# Fitting a nanobody to an actinomycete sulfurtransferase

The site on this sulfurtransferase from Actinomycetes posed a problem of mixed chemistry. Aromatic and aliphatic side chains lay on its strands and loops, interspersed with charged and polar groups. A binder had to cover the nonpolar surface without depriving those groups of water or a hydrogen-bonding partner.

Target sequence: MGVNYMVVAMDPTQQMIDAEAFLQAAQRRWPGCQAVVEDPATHISDATVVSPPDAPPFSVIHFPDNRFITTDAHPQVAAEIAAWIRSLHPDPSLVLWYTDEGFTGHTVLTPGITPTQIDHQWVDHRDHDPYTEYPQYVY

Starting nanobody sequence: QLQLVESGGGLVQAGGSLRLSCTASGSPNLMGWFRQGPGKEREFVAVIFVAIGITYYVDSVKGRFTISRDNAKNTLYLQMNSLKSEDTAVYYCAAYVFGPDSRDYWGKGTRVTVSS

Computed backbone of the complex, before any changes:
């Protein structure tokens, strides 16, 4: 497994779907997946989805404030997961970013964004300093 | 294996302050603090996403507690101000490492007692 990717609700006043809705959506998207509710006394994350046994392996992990969803999927599948997460949120004012665990870049997930667009619209943070360009979200 | 070592707990009067520290032996993706008060279940206090610095807090500590990290020392801090008796608990440092064997890591805890 290589680099992890994530979808983040960048505005601290906004949220993505909660753990229950996330697990239900994942079960519809990946029939046969494992959908696990985590114990809040022993886990930082609150829900985990593991890909079906007959598919390439990946996990998608949801966190309690409804602002982070992460995946260890390979880049092509990670972009598909990010597009799927965006599709679950019809509110166009919800600010979602796709990024990696090193915060080396991001793509703004606009409504209807495709996996190809996610890859092509990636903003490299070595060329675009997020602390300067997005001070309302990154500080 | 990632190891977490807490320090900074102690006895403090209500209205006082303490700073908890947690040193990690590796490079976790998320770090945070949980606490367990007498007779209660462990509860979330604060988390920081290490790479981007985004934080979130349980409502009861907002404005009083600040989570921060010193990347050079690989150390997580929890600055606790305006302490109340209900903040009395064992405070646990926690970390989350992404990957195929994603898992949580927990410290042994440090005790904070707030006296009236």
């Amino acid at each position: 497994m290589g680099v992890n990717y994530m979808v983040v609700a960048m505005d601290p006043t906004q949220q993505m779907i909660d753990a229950e809705a996330f697990l239900q959506a994942a079960q519809r998207r990946w029939p046969g997946c494992q959908a696990v509710v985590e114990d809040p006394a022993t886990h930082i994350s609150d829900a985990t989805v593991v890909s079906p046994p007959d598919a390439p392996p990946f996990s998608v992990i949801h966190f309690p404030d409804n602002r982070f969803i992460t995946t260890d999927a390979h880049p092509q599948v990670a972009a598909e997961i990010a597009a799927w997460i965006r599709s679950l949120h019809p509110d166009p004012s919800l600010v979602l970013w796709y990024t990696d665990e090193g915060f080396t870049g991001h793509t703004v997930l606009t409504p209807g964004i495709t996996p190809t667009q996610i890859d092509h619209q990636w903003v490299d943070h070595r060329d675009h300093d997020p602390y300067t360009e997005y001070p309302q979200y990154v500080y | 294996q990632l190891q977490l070592v807490e320090s900074g707990g102690g006895l403090v009067q209500a209205g006082g302050s303490l700073r908890l520290s947690c040193t990690a032996s590796g490079s976790p993706n998320l770090m945070g603090w949980f606490r367990q008060g007498p007779g209660k279940e462990r509860e979330f206090v604060a988390v920081i996403f290490v790479a981007i610095g985004i934080t979130y807090y349980v409502d009861s500590v907002k404005g009083r507690f600040t989570i921060s990290r010193d990347n050079a020392k690989n150390t997580l801090y929890l600055q606790m101000n305006s302490l109340k008796s209900e903040d009395t608990a064992v405070y646990y440092c926690a970390a989350y490492v992404f990957g195929p064997d994603s898992r949580d890591y927990w410290g042994k805890g440090t005790r904070v007692t707030v006296s009236s």

All structures and outcomes here were computed predictions of the interface, not laboratory measurements. Residues were numbered sequentially along each chain, without an antibody numbering scheme. Each round made one or more substitutions in the current lead, the best design so far, and was judged against it.

## The nonpolar face and its borders

Round 1 changed binder leucine 30 to aspartate, and the design ranked far lower than the start. Leu30 had rested against target Phe63, whereas the variant could not be placed on the target with confidence. The likely cost was putting a carboxylate, which is expensive to strip of water, beside a nonpolar ring.

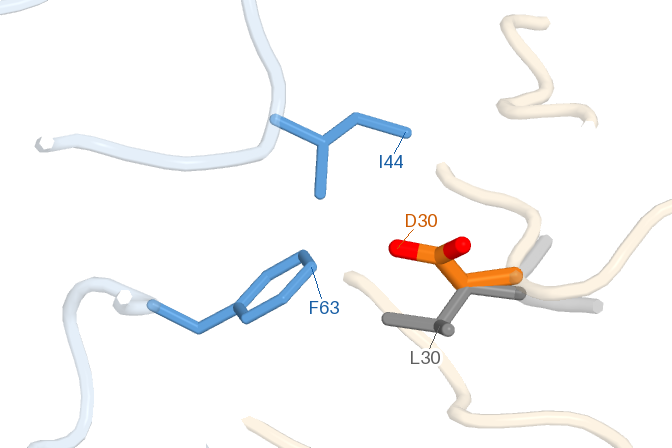
Binder leucine 30 to aspartate near target Ile44 and Phe63, with the old side chain in gray, the new one in orange and target residues in blue. In every panel, a dashed line is a polar contact in that particular model; only those that persist from model to model count as bonds in the text.

In round 2, phenylalanine 49 to arginine ranked lower. Arginine kept the contact with target Phe68 and formed a salt bridge with target Asp65, but it also approached the positive charge of target Arg67. Repulsion and the loss of an aromatic ring may have outweighed the new ion pair.

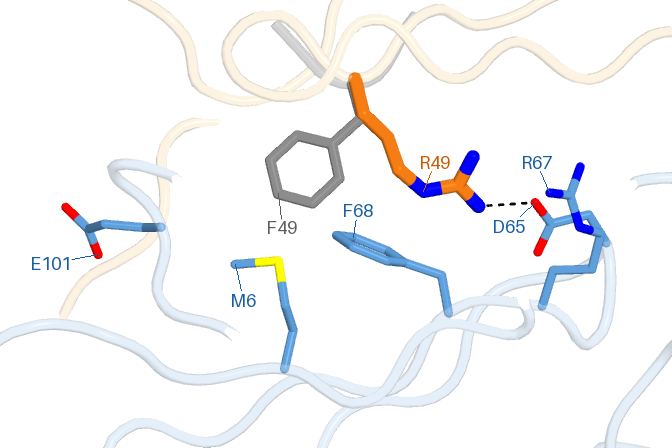
Binder phenylalanine 49 to arginine, with target Asp65, Arg67 and Phe68.

Isoleucine 52 to glutamate, in round 3, lowered the ranking. Both side chains lay against target Phe103, although neighboring binder Ala51 lost its contact with target Gly102. A charged group was probably a poorer partner for the ring than a hydrocarbon, even with the contact preserved.

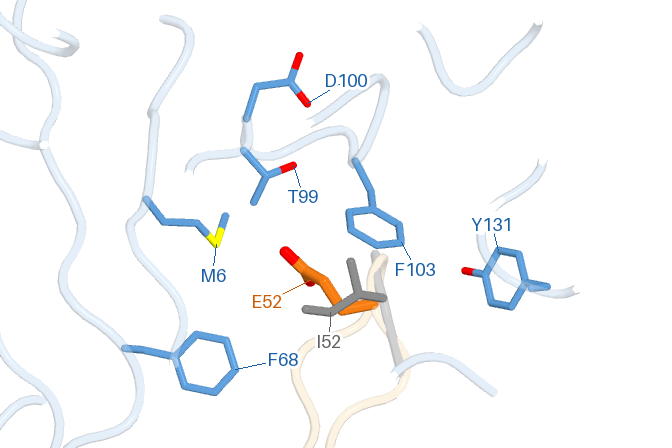
Binder isoleucine 52 to glutamate, with target Met6, Phe68, Asp100 and Phe103.

Round 4 took alanine 94 to methionine and ranked lower. Either residue reached target Ile44, but binder Asp104 lost its hydrogen bond to that residue's backbone, and binder Ala51 parted from target Gly102. The longer side chain may have crowded a space that alanine already filled adequately.

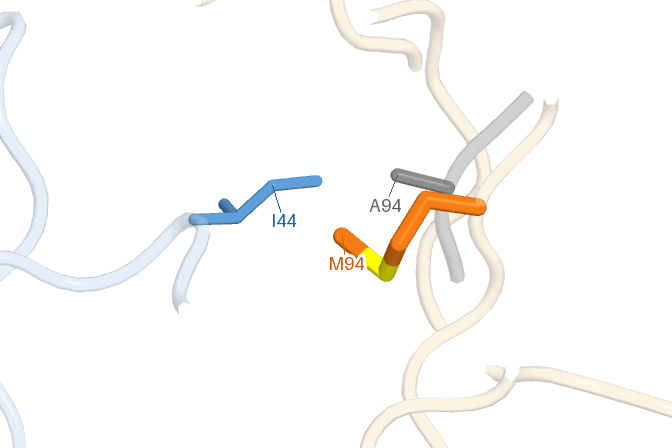
Binder alanine 94 to methionine, beside target Ile44.

With leucine 30 to valine in round 5, the design ranked far higher and replaced the start as the current lead. Where leucine had pressed against target Phe63, valine only grazed target Ile44 and Phe63. These contacts alone did not explain so large a gain. One reading, consistent with the aspartate result, was that the position needed a nonpolar residue small enough to let the surrounding surfaces settle together.

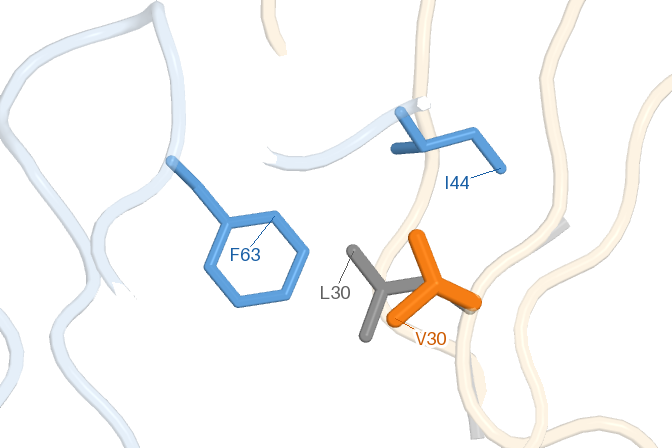
Binder leucine 30 to valine, with target Ile44 and Phe63.

## The binding loops across the target's strands

Round 6 changed phenylalanine 98 to leucine, which ranked below the Val30 lead. The ring had spanned target Asn4, Met6, Thr70 and Glu101. Leucine retained Asn4 and Thr70, and its backbone gained a hydrogen bond to Asn4. Neither that bond nor new contacts elsewhere appeared to repay the narrower coverage.

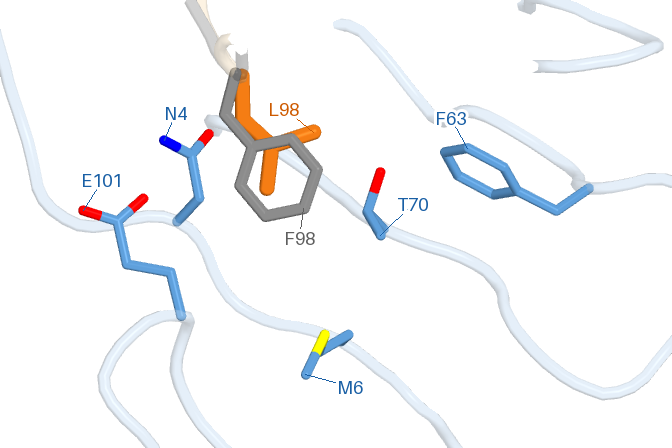
Binder phenylalanine 98 to leucine, with target Asn4, Met6, Thr70 and Glu101.

Serine 102 to phenylalanine left the ranking about level in round 7 and was not kept. Serine had no consistent partner on the target, and the new ring merely brushed target Ser59, while binder Tyr56 lost contact with target Pro64. The added hydrophobic surface seemed to find little to cover.

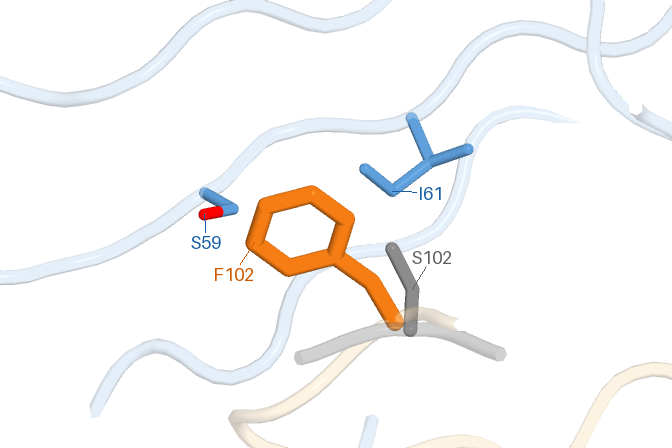
Binder serine 102 to phenylalanine, near target Ser59 and Ile61.

A lower ranking followed isoleucine 54 to tryptophan in round 8. The indole preserved contacts with target Met10 and Phe68 and also reached target Arg67. However, binder Ile52 lost target Met10, and binder Arg42 no longer nestled against target Ala41. The larger residue may have gained its reach at the expense of the fit elsewhere.

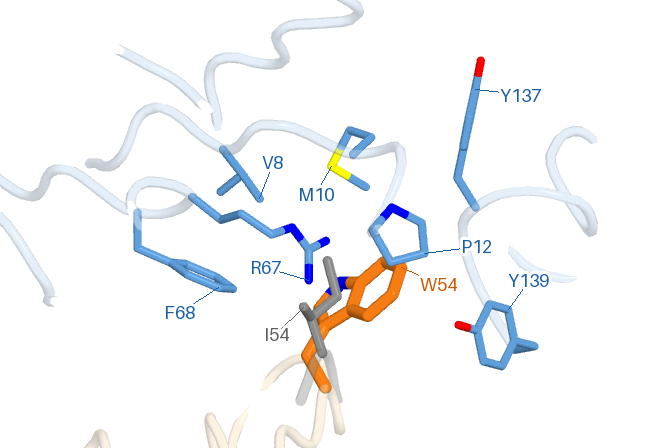
Binder isoleucine 54 to tryptophan, with target Met10, Arg67 and Phe68.

Round 9, isoleucine 52 to leucine, ranked lower. In the current lead, Ile52 sat among target Val8, Met10, Phe68 and Phe103, and leucine kept all but Phe68. Because these side chains are isomers, the result suggested that branching mattered here, in addition to the nonpolar character implied by round 3.

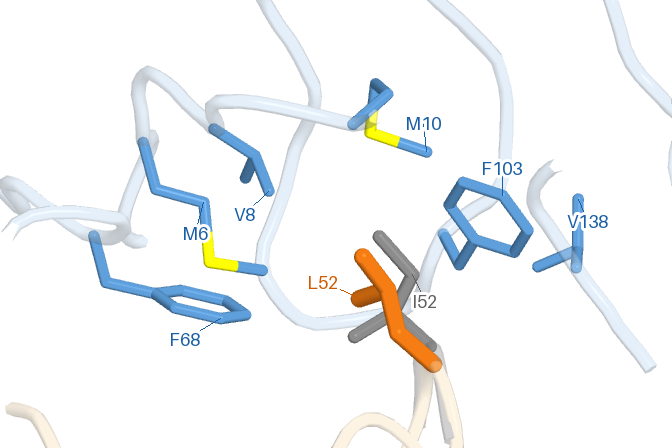
Binder isoleucine 52 to leucine, among target Val8, Met10, Phe68 and Phe103.

Round 10 combined isoleucine 52 to histidine, tyrosine 56 to lysine and phenylalanine 98 to serine, and the design ranked far lower. No reliable binding arrangement was predicted. On the target, Ile52 had occupied the cluster around Met10, Tyr56 had covered Pro64 and Asp65, and Phe98 had lain across the patch around Thr70. Replacing so much nonpolar surface with polar groups plausibly undermined the interface, but no single substitution could be blamed.

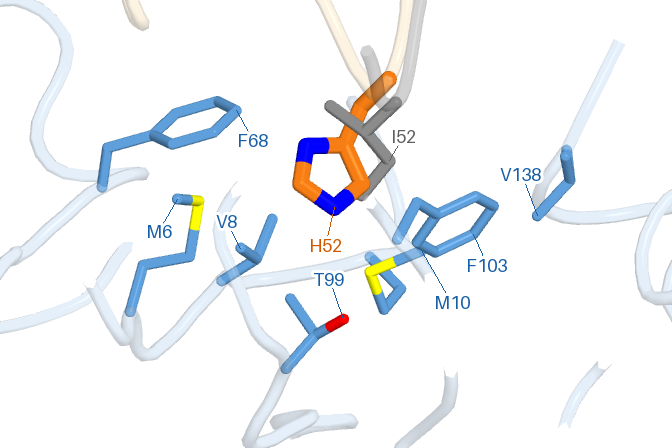
Binder isoleucine 52 to histidine, with target Val8, Met10, Phe68 and Phe103.

Together, isoleucine 54 to leucine, tyrosine 56 to asparagine and aspartate 104 to glutamate ranked lower in round 11. Leu54 still met target Met10 and Phe68, while Asn56 kept target Asp65 but lost Pro64. Glu104 preserved the contact with target His43 and the hydrogen bond to the backbone of target Ile44, and now also leaned on that isoleucine. These modest differences did not reveal which substitution was responsible.

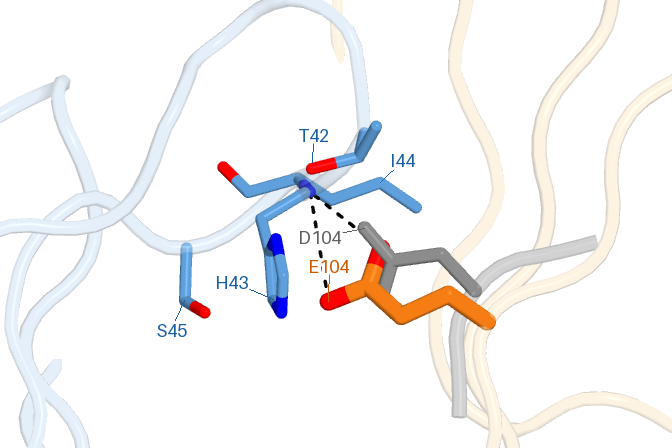
Binder aspartate 104 to glutamate, beside target Thr42, His43, Ile44 and Ser45.

In round 12, phenylalanine 49 to tryptophan sent the ranking far lower. Phenylalanine had contacted target Phe63 and Phe68; tryptophan kept Phe68 but exchanged Phe63 for target Met6 and Thr70. Binder Ile52 also lost target Met10 and Phe68, as though the bigger ring had displaced its loop. Taken with the arginine result, this suggested a need for both the size and the chemistry of phenylalanine.

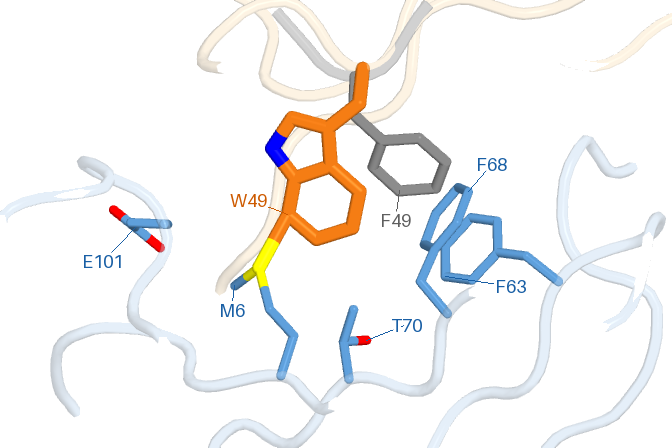
Binder phenylalanine 49 to tryptophan, with target Met6, Phe63, Phe68 and Thr70.

## Around target Asp72 and Glu101

Round 13 changed proline 100 to arginine, and the design ranked higher, becoming the current lead. Proline had scarcely reached target Asp72. Arginine lay against it, formed a salt bridge with it and hydrogen-bonded to it through the binder backbone. Arg100 also bonded to the backbone of target Pro57, and the backbone of binder Gly99 gained a hydrogen bond to target Asn4. The benefit probably combined charge pairing with a backbone NH, which proline lacks.

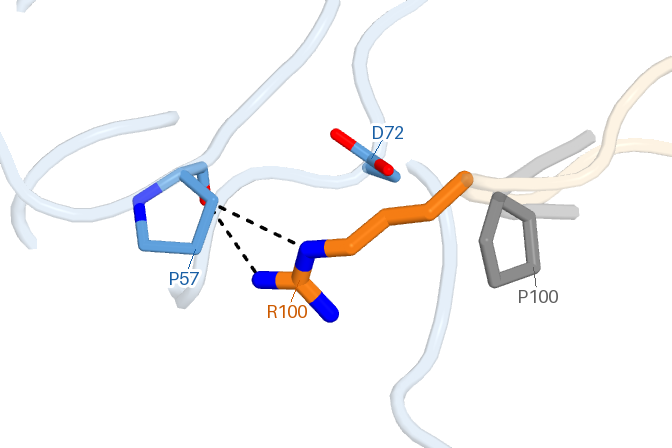
Binder proline 100 to arginine, with target Pro57 and Asp72.

Phenylalanine 98 to leucine returned in round 14, now alongside Arg100, and ranked lower. Leucine kept target Asn4 and made a backbone hydrogen bond to it, but gave up target Met6, Thr70 and Glu101. Binder Arg100 also lost its bond to target Pro57. Seeing the same outcome in a different background strengthened the inference that this position needed the broad ring.

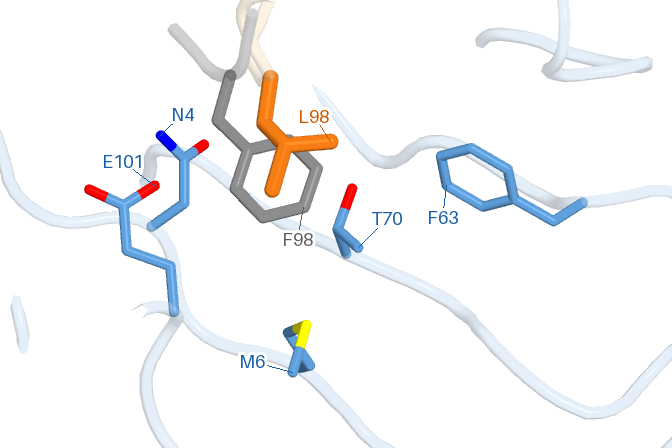
Binder phenylalanine 98 to leucine, with target Asn4, Met6, Phe63, Thr70 and Glu101.

Round 15 combined alanine 51 to glycine, threonine 55 to serine and tyrosine 96 to leucine; the design ranked higher, and all three were carried forward. Ala51 had rested on target Gly102, whereas glycine skimmed target Glu101, Gly102, Phe103 and Tyr131. Ser55 lost threonine's faint contact with target Arg67, and Leu96 met target Phe63 as tyrosine had. Binder Asn29 gained a hydrogen bond to target Glu101, while binder Gly99 lost its bond to target Asn4. Smaller side chains may have eased the fit, but the credit belonged to the set as a whole.

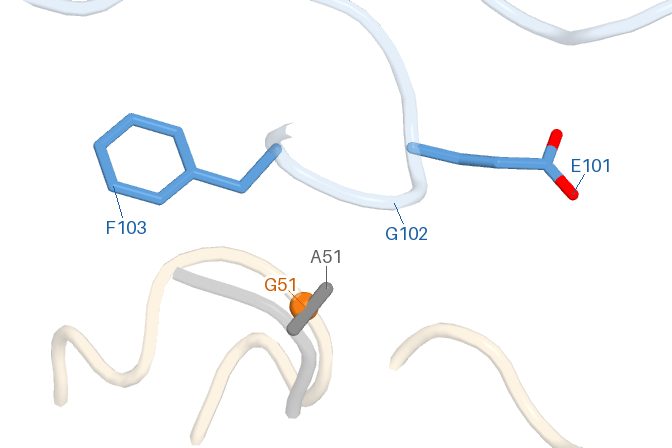
Binder alanine 51 to glycine, beside target Glu101, Gly102 and Phe103.

Arginine 100 to lysine ranked lower in round 16. Lysine lost the interactions with target Pro57 and Asp72 and lay against target Met1 instead. Binder Phe44 and Tyr56 gained contacts with target Pro64, and binder Asn29 lost its bond to target Glu101, suggesting a shifted pose. Positive charge and a backbone NH were apparently insufficient without arginine's flat guanidinium group and its wider capacity for hydrogen bonding.

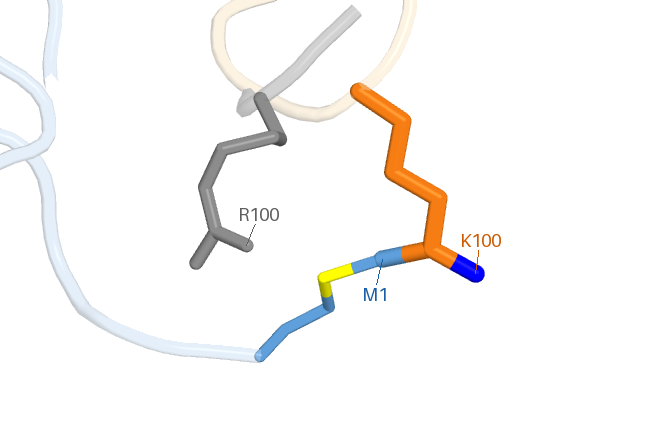
Binder arginine 100 to lysine near target Met1, with the old binder superimposed on the new pose.

In round 17, glycine 51 to asparagine ranked about the same, so glycine stayed. In place of glycine's light contacts, asparagine hydrogen-bonded to the backbone of target Glu101 and rested on target Gly102. Binder Val30, however, lost contact with target Phe63, and the gain and loss may have offset each other.

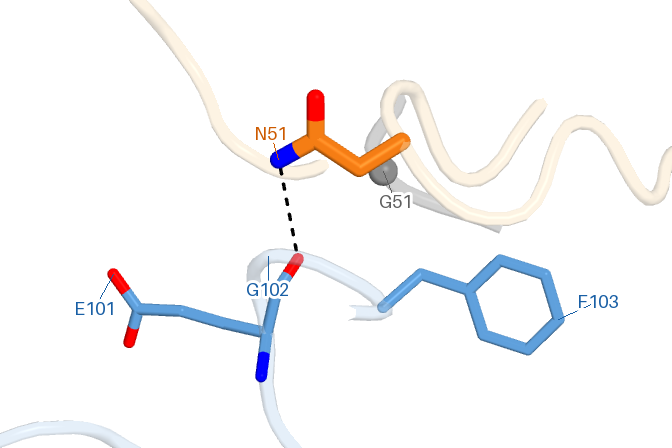
Binder glycine 51 to asparagine, with target Glu101, Gly102 and Phe103.

## The interface as a whole

The best design was the lead from round 15, which ranked far higher than the start and had a confidently predicted interface. It carried leucine 30 to valine, alanine 51 to glycine, threonine 55 to serine, tyrosine 96 to leucine and proline 100 to arginine.

Final nanobody sequence: QLQLVESGGGLVQAGGSLRLSCTASGSPNVMGWFRQGPGKEREFVAVIFVGIGISYYVDSVKGRFTISRDNAKNTLYLQMNSLKSEDTAVYYCAALVFGRDSRDYWGKGTRVTVSS

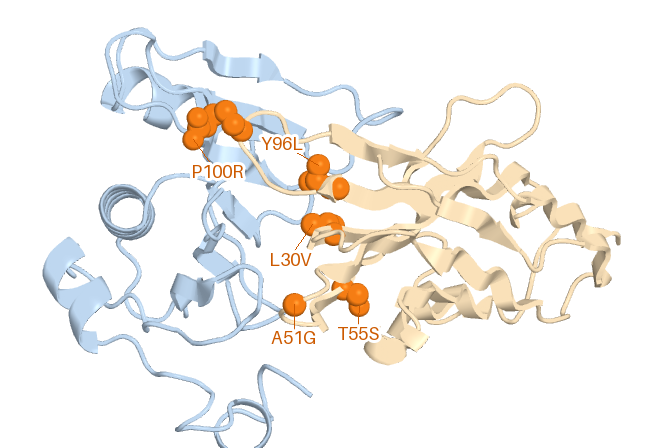
The whole final complex, with the target in pale blue, the binder in pale orange and side chains that differ from the start as orange spheres.

The predictions favored a nonpolar center built from closely sized side chains. On the binder, this meant a compact valine at 30 beside target Phe63, phenylalanine at 49 against target Phe63 and Phe68, and isoleucines at 52 and 54 over target Met10 and Phe68. Phenylalanine at 98 was preferred for spanning target Asn4, Thr70 and Glu101, and a small alanine at 94 beside target Ile44.

Around that center, the predictions favored arginine at binder position 100, paired with target Asp72 and the Pro57 backbone. The best design also retained hydrogen bonds from binder Arg42 and Asp104 to the target backbone at Ala41 and Ile44. Binder Gly51, Ser55 and Leu96 were supported only as a group, and positions 51 and 102 each tolerated a larger residue without benefit. The substitutions to avoid were those that put charge into the nonpolar center, added bulk at 49, 54 or 94, or treated leucine as equivalent to Ile52 or Phe98, or lysine as equivalent to Arg100.